# Changing a nanobody against ribosomal protein eS17

The target is small ribosomal subunit protein eS17 from the TACK group.

Target sequence: MGRVKPRYVKSIAAKLLEAYPDKFTDSFDENKKIVAELADVGSKRVRNRIAGYITRLVKASKAKEKQEESTIATP

Starting nanobody, numbered sequentially along the chain: QVQLQESGGGLVQAGGSLRLSCAASERISDDYAIGWFRQGPGKEREFAAAIVLVTDSTYYADSVKGRFTISRDNDKNTVYLQMNSLKPDDTAVYYCAALLNWVPSLITNPNGYDYWGQGTQVTVSS

Folding the sequences together gives this model.
Amino acid sequence: MGRVKPRYVKSIAAKLLEAYPDKFTDSFDENKKIVAELADVGSKRVRNRIAGYITRLVKASKAKEKQEESTIATP
Amino acid sequence: QVQLQESGGGLVQAGGSLRLSCAASERISDDYAIGWFRQGPGKEREFAAAIVLVTDSTYYADSVKGRFTISRDNDKNTVYLQMNSLKPDDTAVYYCAALLNWVPSLITNPNGYDYWGQGTQVTVSS
Repeated sequence: MGRVKPRYVKSIAAKLLEAYPDKFTDSFDENKKIVAELADVGSKRVRNRIAGYITRLVKASKAKEKQEESTIATP
Repeated sequence: QVQLQESGGGLVQAGGSLRLSCAASERISDDYAIGWFRQGPGKEREFAAAIVLVTDSTYYADSVKGRFTISRDNDKNTVYLQMNSLKPDDTAVYYCAALLNWVPSLITNPNGYDYWGQGTQVTVSS
């Protein structure tokens, strides 16, 4: 019974994103189900943390894509 | 915030090797990927290589696969680009860059990177 470190959560999330880049969305609820299917982690709390981190990364990438589209217009 | 400094550029004959370094001014969070981009004369900036810091996963452009190797030194906050079998077409200014909150789709996209170094010139003569 050990403490789950943030790097452990981030590492699993990153590996899932690298392996399944097209499966994840910006929906936490969808990503919870996807993580549960793809990763064998022992607790719901850890699975939810992984899904939360993935959701944050997907949301950040969509914000950068939206920002990229607007930079076509000259400031 | 994060400041990046490239070094190791120079003039080399075709077939030669160079090792570029990207030193960060402070410890780089595991939330980053570190990428190398290059811009040849009259060309747009293009992806060369990247490393995801939390997993050490590496990514390479097809044009450099098998010739370039990206790596890092955890203790020194430095990322390296070992460039072997250099060709005149590799002549470019090489930039390192940091991507916060990476996803695979952004790794090769220079527009997604948050912090950039000033660049180091690599010139490969025939």

All structures and all shifts in binding described here come from calculation, and none has been measured.

## Trial 1: V103R/S105V

The starting design is the first reference, the best design so far against which a trial is judged. In its CDR3, Val103 packs against the target's Leu57 and Ser61, while Ser105 only grazes the target's Glu65. With both replaced, predicted affinity decreases.

Arg103 keeps the valine's partners, reaches the target's Val58, and hydrogen bonds to its Ser61 and the backbone of its Pro21. However, the binder's Pro104 loses the target's Leu17, and Val105 finds no steady partner. A long, charged side chain may disturb the loop's fit on this largely nonpolar patch, though either change could be responsible. Neither is kept.

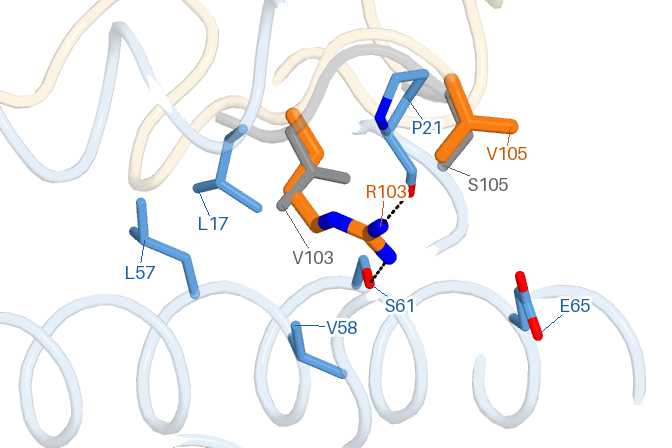
V103R/S105V near the target's Leu17, Pro21, Leu57, Val58, Ser61 and Glu65, with old side chains in gray, new ones in orange and target residues in blue. Throughout, dashed lines are the polar contacts of just the one model drawn; only those that persist from model to model count as bonds in the text.

## Trial 2: Y59W/D114L

Tyr59 in CDR2 lightly touches the target's Glu18, and Asp114 in CDR3 forms a salt bridge with the target's Lys64. The calculation disfavors this pair of changes.

Trp59 packs against Glu18, but Leu114 makes no lasting contact. Losing the charge pair with Lys64 is a plausible cost, although the tryptophan may contribute too. The reference stands.

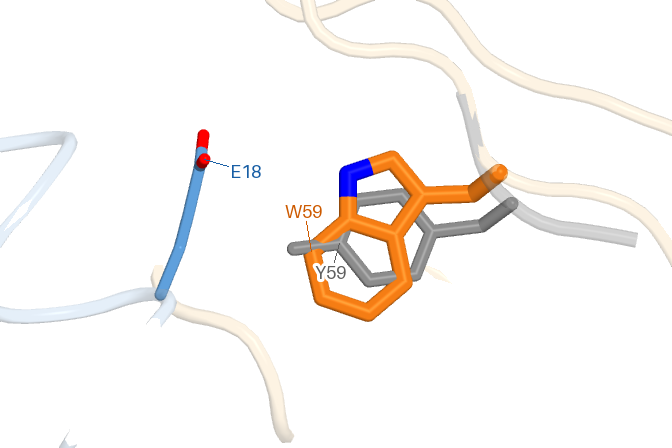
Y59W beside the target's Glu18.

## Trial 3: Y59F/L106T

CDR2's Tyr59, at the edge of the target's Glu18, now changes along with CDR3's Leu106, which rests on the target's Ser61 and Lys64. Predicted affinity stays about the same.

Phe59 packs on Glu18. The shorter Thr106 retains Ser61 but not Lys64, and the backbone hydrogen bond from the binder's Leu100 to Lys64 disappears. These contacts may matter little, or gains and losses may cancel. The changes are not adopted.

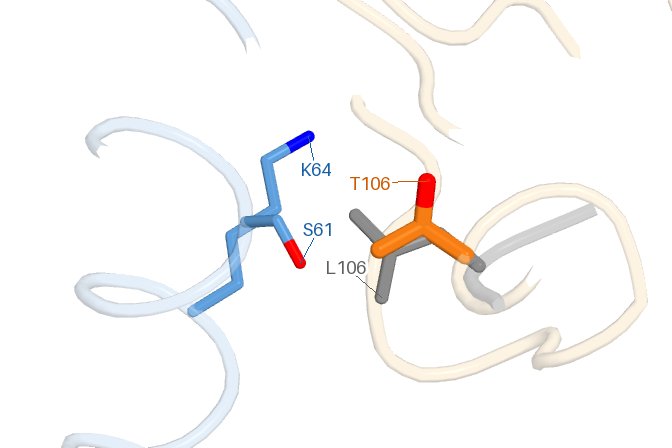
L106T with the target's Ser61 and Lys64.

## Trial 4: D31N/P104Q

Asp31 in CDR1 forms salt bridges with the target's Lys10 and Arg56 and a hydrogen bond with its Tyr53. Pro104 in CDR3 packs on the target's Leu17. The predicted effect of replacing them is strongly negative.

The variant has no reliably modelled binding position, so its contacts cannot be read. Asparagine keeps aspartate's size but lacks its charge, while glutamine replaces a rigid, nonpolar ring with a flexible, polar chain. Either could undermine the interface, and both are discarded.

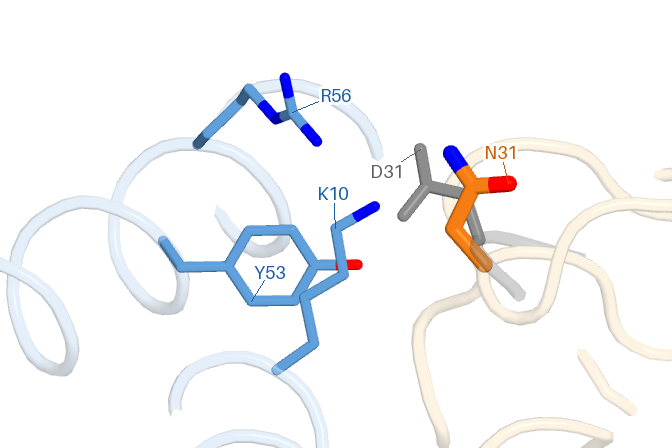
D31N laid onto the reference's pose, with the target's Lys10, Tyr53 and Arg56.

## Trial 5: N101W/P104I

Both changes fall in CDR3, where Asn101 lies against the target's Leu57 and Ala60, and Pro104 against its Leu17. Together they are expected to reduce affinity sharply.

Trp101 keeps only Leu57, and Ile104 settles on the target's Glu18 instead of Leu17. Elsewhere, the binder's Asp31, Leu100 and Val103 lose their links to the target's Arg56, Lys64 and Leu57, respectively. Such scattered losses suggest a reseated loop, perhaps through the tryptophan's bulk, the missing proline or both. The reference is unchanged.

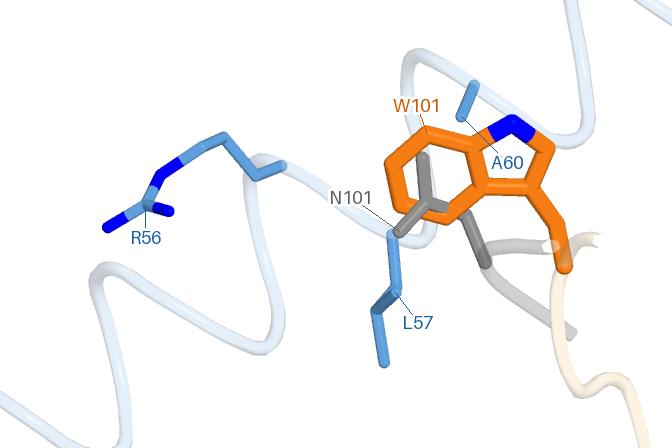
N101W with the target's Arg56, Leu57 and Ala60.

## Trial 6: N109I

Asn109 in CDR3 hydrogen bonds to the target's Glu68. Isoleucine here leaves predicted binding essentially unaltered.

Ile109 has no steady contact with the target, so the original bond appears dispensable. A hydrogen bond exposed to water often contributes little, and the binder's Asn111 also engages Glu68. The reference keeps Asn109.

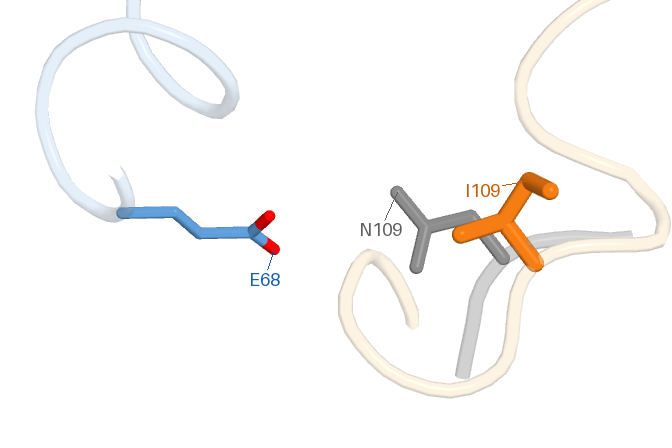
N109I near the target's Glu68.

## Trial 7: D31L/S105Y

This trial replaces CDR1's Asp31, the partner of the target's Lys10, Tyr53 and Arg56, and CDR3's Ser105, which brushes the target's Glu65. The combination is predicted to diminish binding greatly.

The nanobody shifts on the target, and neither new side chain holds a steady contact. The binder's Tyr32 gains the target's Ala14, and its Trp102 gains Leu17 and Pro21. Meanwhile the binder's Asp30, Leu100 and Asn101 let go of the target's Arg7, Lys64 and Leu57, respectively. Leucine cannot pair with a positive charge, which may release CDR1, but the tyrosine's role is unresolved. Neither change is carried forward.

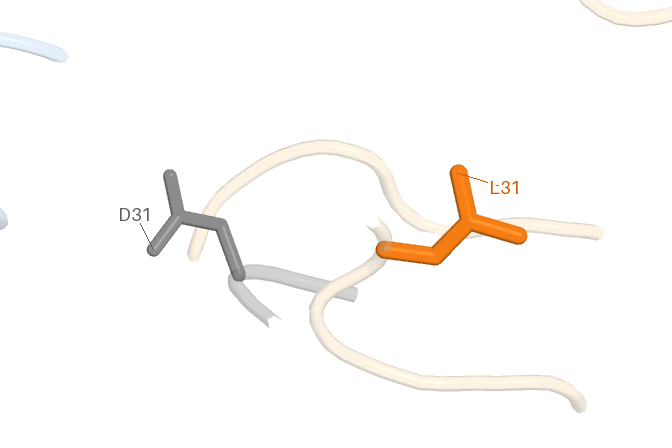
D31L, with the old binder laid onto the new pose and no target residue close enough to be drawn.

## Trial 8: D31W

Here Asp31 changes alone, with tryptophan taking its CDR1 position beside the target's Lys10, Tyr53 and Arg56. Predicted affinity decreases steeply.

No dependable model of the complex emerges. This time the outcome belongs to position 31 alone. The likely explanation is that a large, neutral ring cannot substitute for a small carboxylate among basic side chains. Asp31 stays.

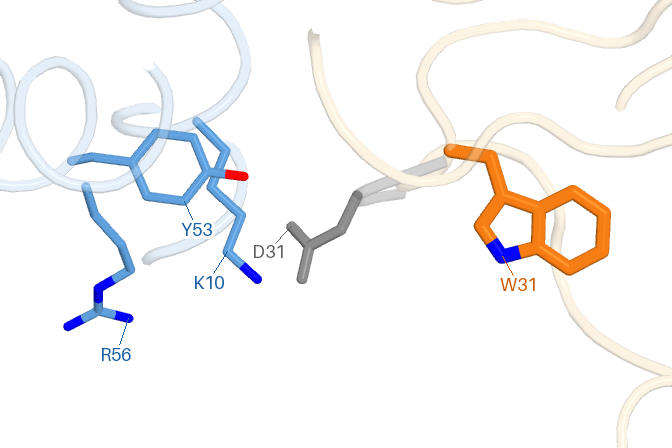
D31W with the target's Lys10, Tyr53 and Arg56.

## Trial 9: V52R/S57K

In CDR2, Val52 makes slight contact with the target's Glu18, and Ser57 hydrogen bonds to it. Making both positions basic is heavily disfavored by the calculation.

The binder can no longer be placed with confidence. Positive charges might seem suited to a glutamate, but the same target helix also carries Lys15, and both new side chains are much longer than the old ones. Crowding or repulsion could explain the result. The pair is dropped.

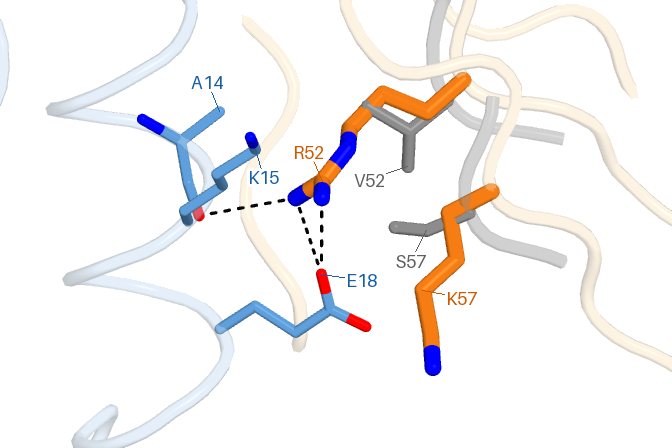
V52R/S57K near the target's Ala14, Lys15 and Glu18.

## Trial 10: D30Y

Asp30 in CDR1 makes a salt bridge with the target's Arg7. The predicted effect of tyrosine at this position is about neutral.

Tyr30 packs against the target's Arg7 and Lys10. Aromatic rings can lie favorably along basic side chains, which may repay the lost charge pair. Adjacent aspartates can thus differ greatly in importance, since position 30 accepts an aromatic residue while position 31 did not accept tryptophan. The reference retains Asp30.

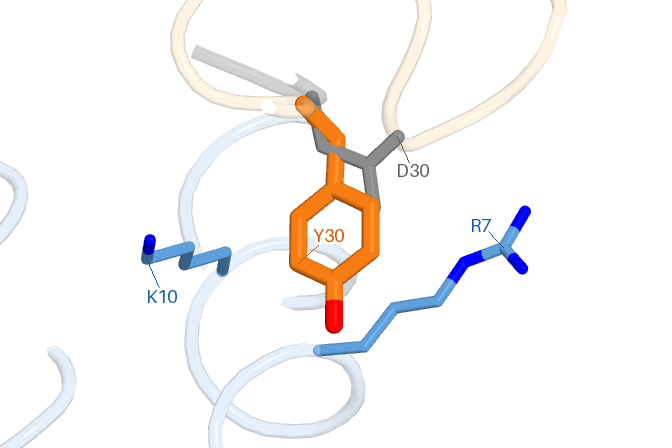
D30Y with the target's Arg7 and Lys10.

## Trial 11: L99W

Leu99, early in CDR3, makes only glancing contact with the target's Lys64. Enlarging it to tryptophan is expected to reduce affinity severely.

The complex has no trustworthy predicted arrangement, and so small an original contact does not explain the loss. Leu99 may support the shape of CDR3 in a space too tight for tryptophan. It remains leucine.

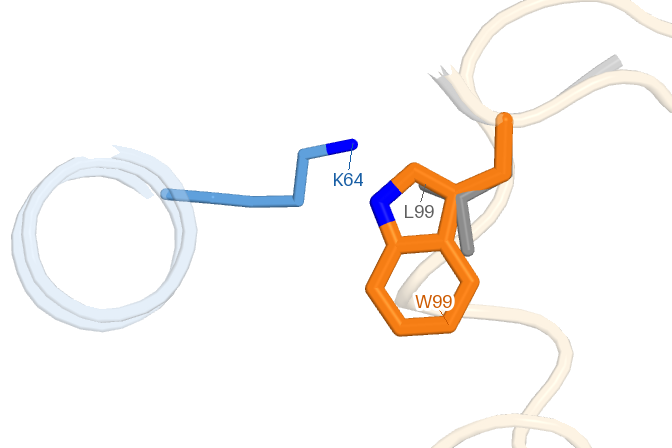
L99W near the target's Lys64.

## Trial 12: D31R/L53W

Arginine replaces CDR1's Asp31, which binds the target's Lys10, Tyr53 and Arg56 in the model. Tryptophan replaces CDR2's Leu53, which just reaches the target's Arg7. The predicted effect is negative.

Arg31 packs on Tyr53 but loses the salt bridges and hydrogen bond, and Trp53 still only skims Arg7. The missing negative charge is the likelier cause, though the contacts do not show why this variant suffers less than the earlier ones at position 31. Both changes are set aside.

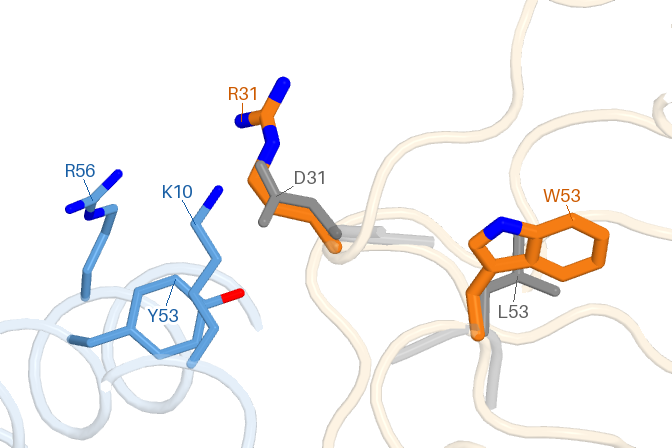
D31R/L53W with the target's Lys10, Tyr53 and Arg56.

## Trial 13: N101L

Asn101 in CDR3, which sits against the target's Leu57 and Ala60, becomes a leucine. This change is predicted to boost binding.

Leu101 keeps the same partners. The binder's Val103 gains packing on the target's Leu17, and Asp31 on its Tyr53, while the Asp31 salt bridge to the target's Arg56 and the Leu100 backbone bond to its Lys64 are lost. Leucine probably suits this nonpolar surface better than a polar amide does, without the bulk of the tryptophan in trial 5. The N101L variant becomes the reference.

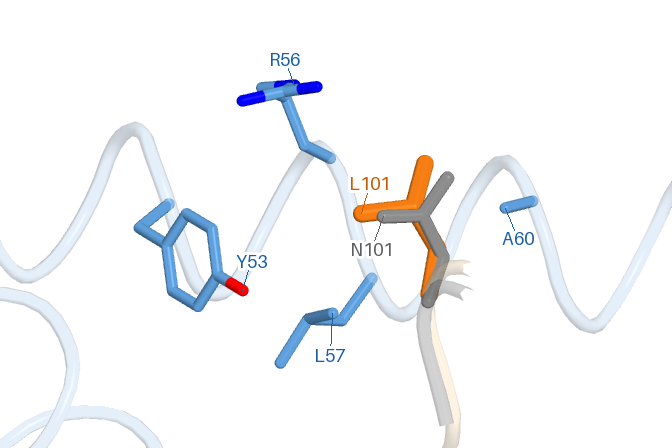
N101L with the target's Tyr53, Arg56, Leu57 and Ala60.

## Trial 14: T108P/G112S

In CDR3, Thr108 has no steady target contact, and Gly112 hydrogen bonds through its backbone to the target's Lys64. With both changes, predicted affinity increases.

Pro108 also stays off the target, and Ser112 preserves the backbone bond. The only addition is packing between the binder's Leu101 and the target's Arg56. Adding a proline and removing a glycine both restrict a backbone, so the loop may be better prepared for binding, but neither change can be credited alone. Both join N101L in the new reference.

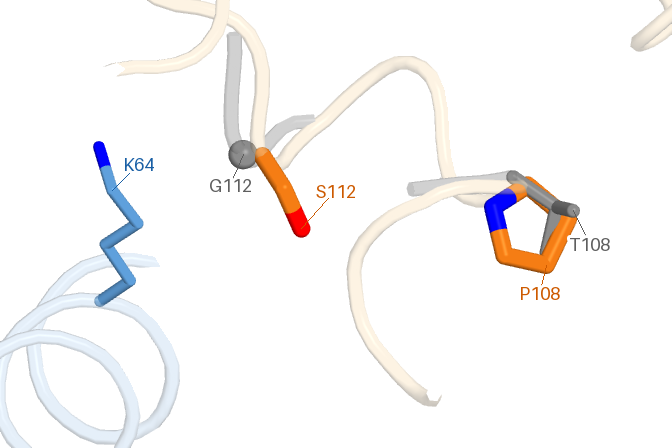
T108P/G112S with the target's Lys64.

## Trial 15: I34V

Ile34 in CDR1 makes no sustained contact with the target. Shortening it to valine makes no appreciable difference to predicted affinity.

Val34 likewise stays out of the interface. A backbone hydrogen bond between the binder's Leu53 and the target's Arg7 disappears, apparently at little cost. The reference keeps isoleucine.

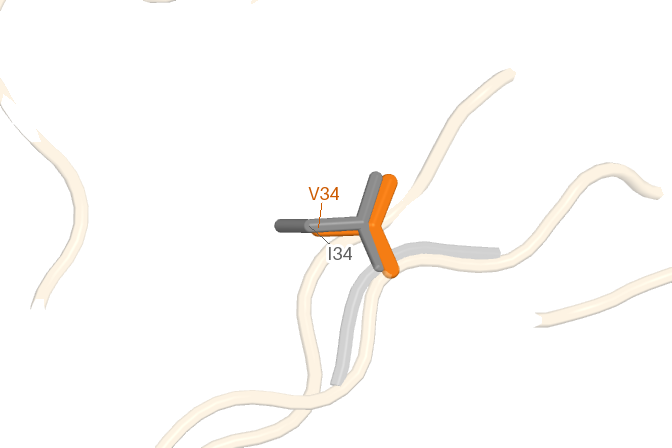
I34V, with no target residue close enough to be drawn.

## Trial 16: D31I

In the current reference, CDR1's Asp31 forms a salt bridge with the target's Lys10, and both hydrogen bonds to and packs on its Tyr53. The calculation strongly disfavors isoleucine here.

The binder's position becomes uncertain. Even with the improved CDR3, and with the bridge to the target's Arg56 already absent, the aspartate seems necessary, probably for its polar contacts with Lys10 and Tyr53. It is retained.

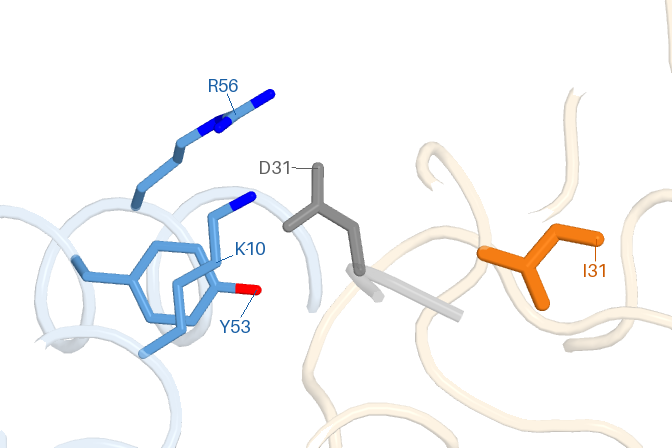
D31I laid onto the reference's pose, with the target's Lys10, Tyr53 and Arg56.

## Trial 17: S105R/P110K

Neither Ser105 nor Pro110 in CDR3 steadily touches the target in the reference. With basic residues at both positions, predicted affinity holds roughly level.

Arg105 forms a salt bridge with the target's Glu65, while Lys110 finds no partner. The new bridge may be too exposed to add much, or removing the proline may offset it. The reference stays as it is.

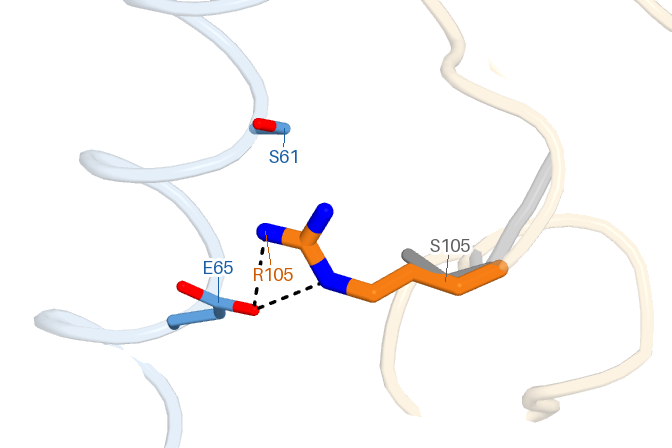
S105R with the target's Ser61 and Glu65.

## The resulting design

The best design comes from trial 14 and carries N101L/T108P/G112S. Its predicted affinity is far higher than that of the starting nanobody, and its interface is modelled with confidence.

Final sequence: QVQLQESGGGLVQAGGSLRLSCAASERISDDYAIGWFRQGPGKEREFAAAIVLVTDSTYYADSVKGRFTISRDNDKNTVYLQMNSLKPDDTAVYYCAALLLWVPSLIPNPNSYDYWGQGTQVTVSS

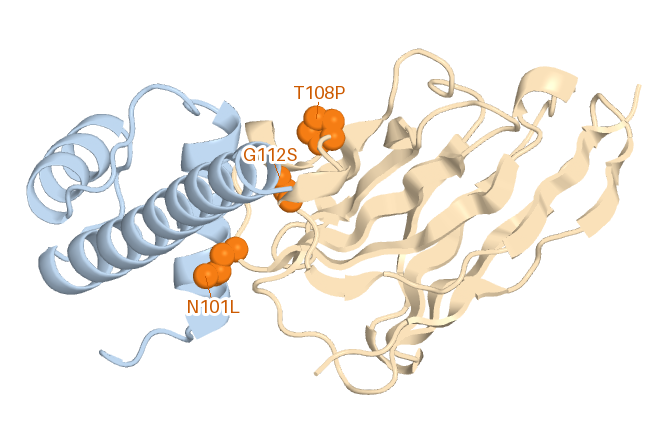
The whole final complex, with the target in pale blue, the binder in pale orange and side chains that differ from the start as orange spheres.

## What this target wants from a binder

The predictions favor a small, acidic side chain at binder position 31, facing the target's Lys10 and Tyr53. Every variant lacking Asp31 fares worse, including those with no other change.

Along the target's helices, they favor nonpolar packing from CDR3. Leu101 covers the target's Arg56, Leu57 and Ala60, and is the only single change with a predicted gain. Trp102 lies on the target's Ala14 and Glu18, Val103 on its Leu17, Leu57 and Ser61, and Pro104 on its Leu17. Pro108 and Ser112 are favored as a pair, possibly because they steady the loop.

Around this core, the best model has the binder's Val54 against the target's Arg7, Lys10 and Ser11, Ser57 and Tyr59 bonded to its Glu18, and Asp114 paired with its Lys64. Binder positions 30, 34 and 109 tolerate the single changes tried.

The calculations argue against tryptophan at binder position 99 and against making both 52 and 57 basic. Less certainly, because these changes came in pairs, they discourage arginine at 103, tryptophan at 101, and replacing Pro104 or Asp114.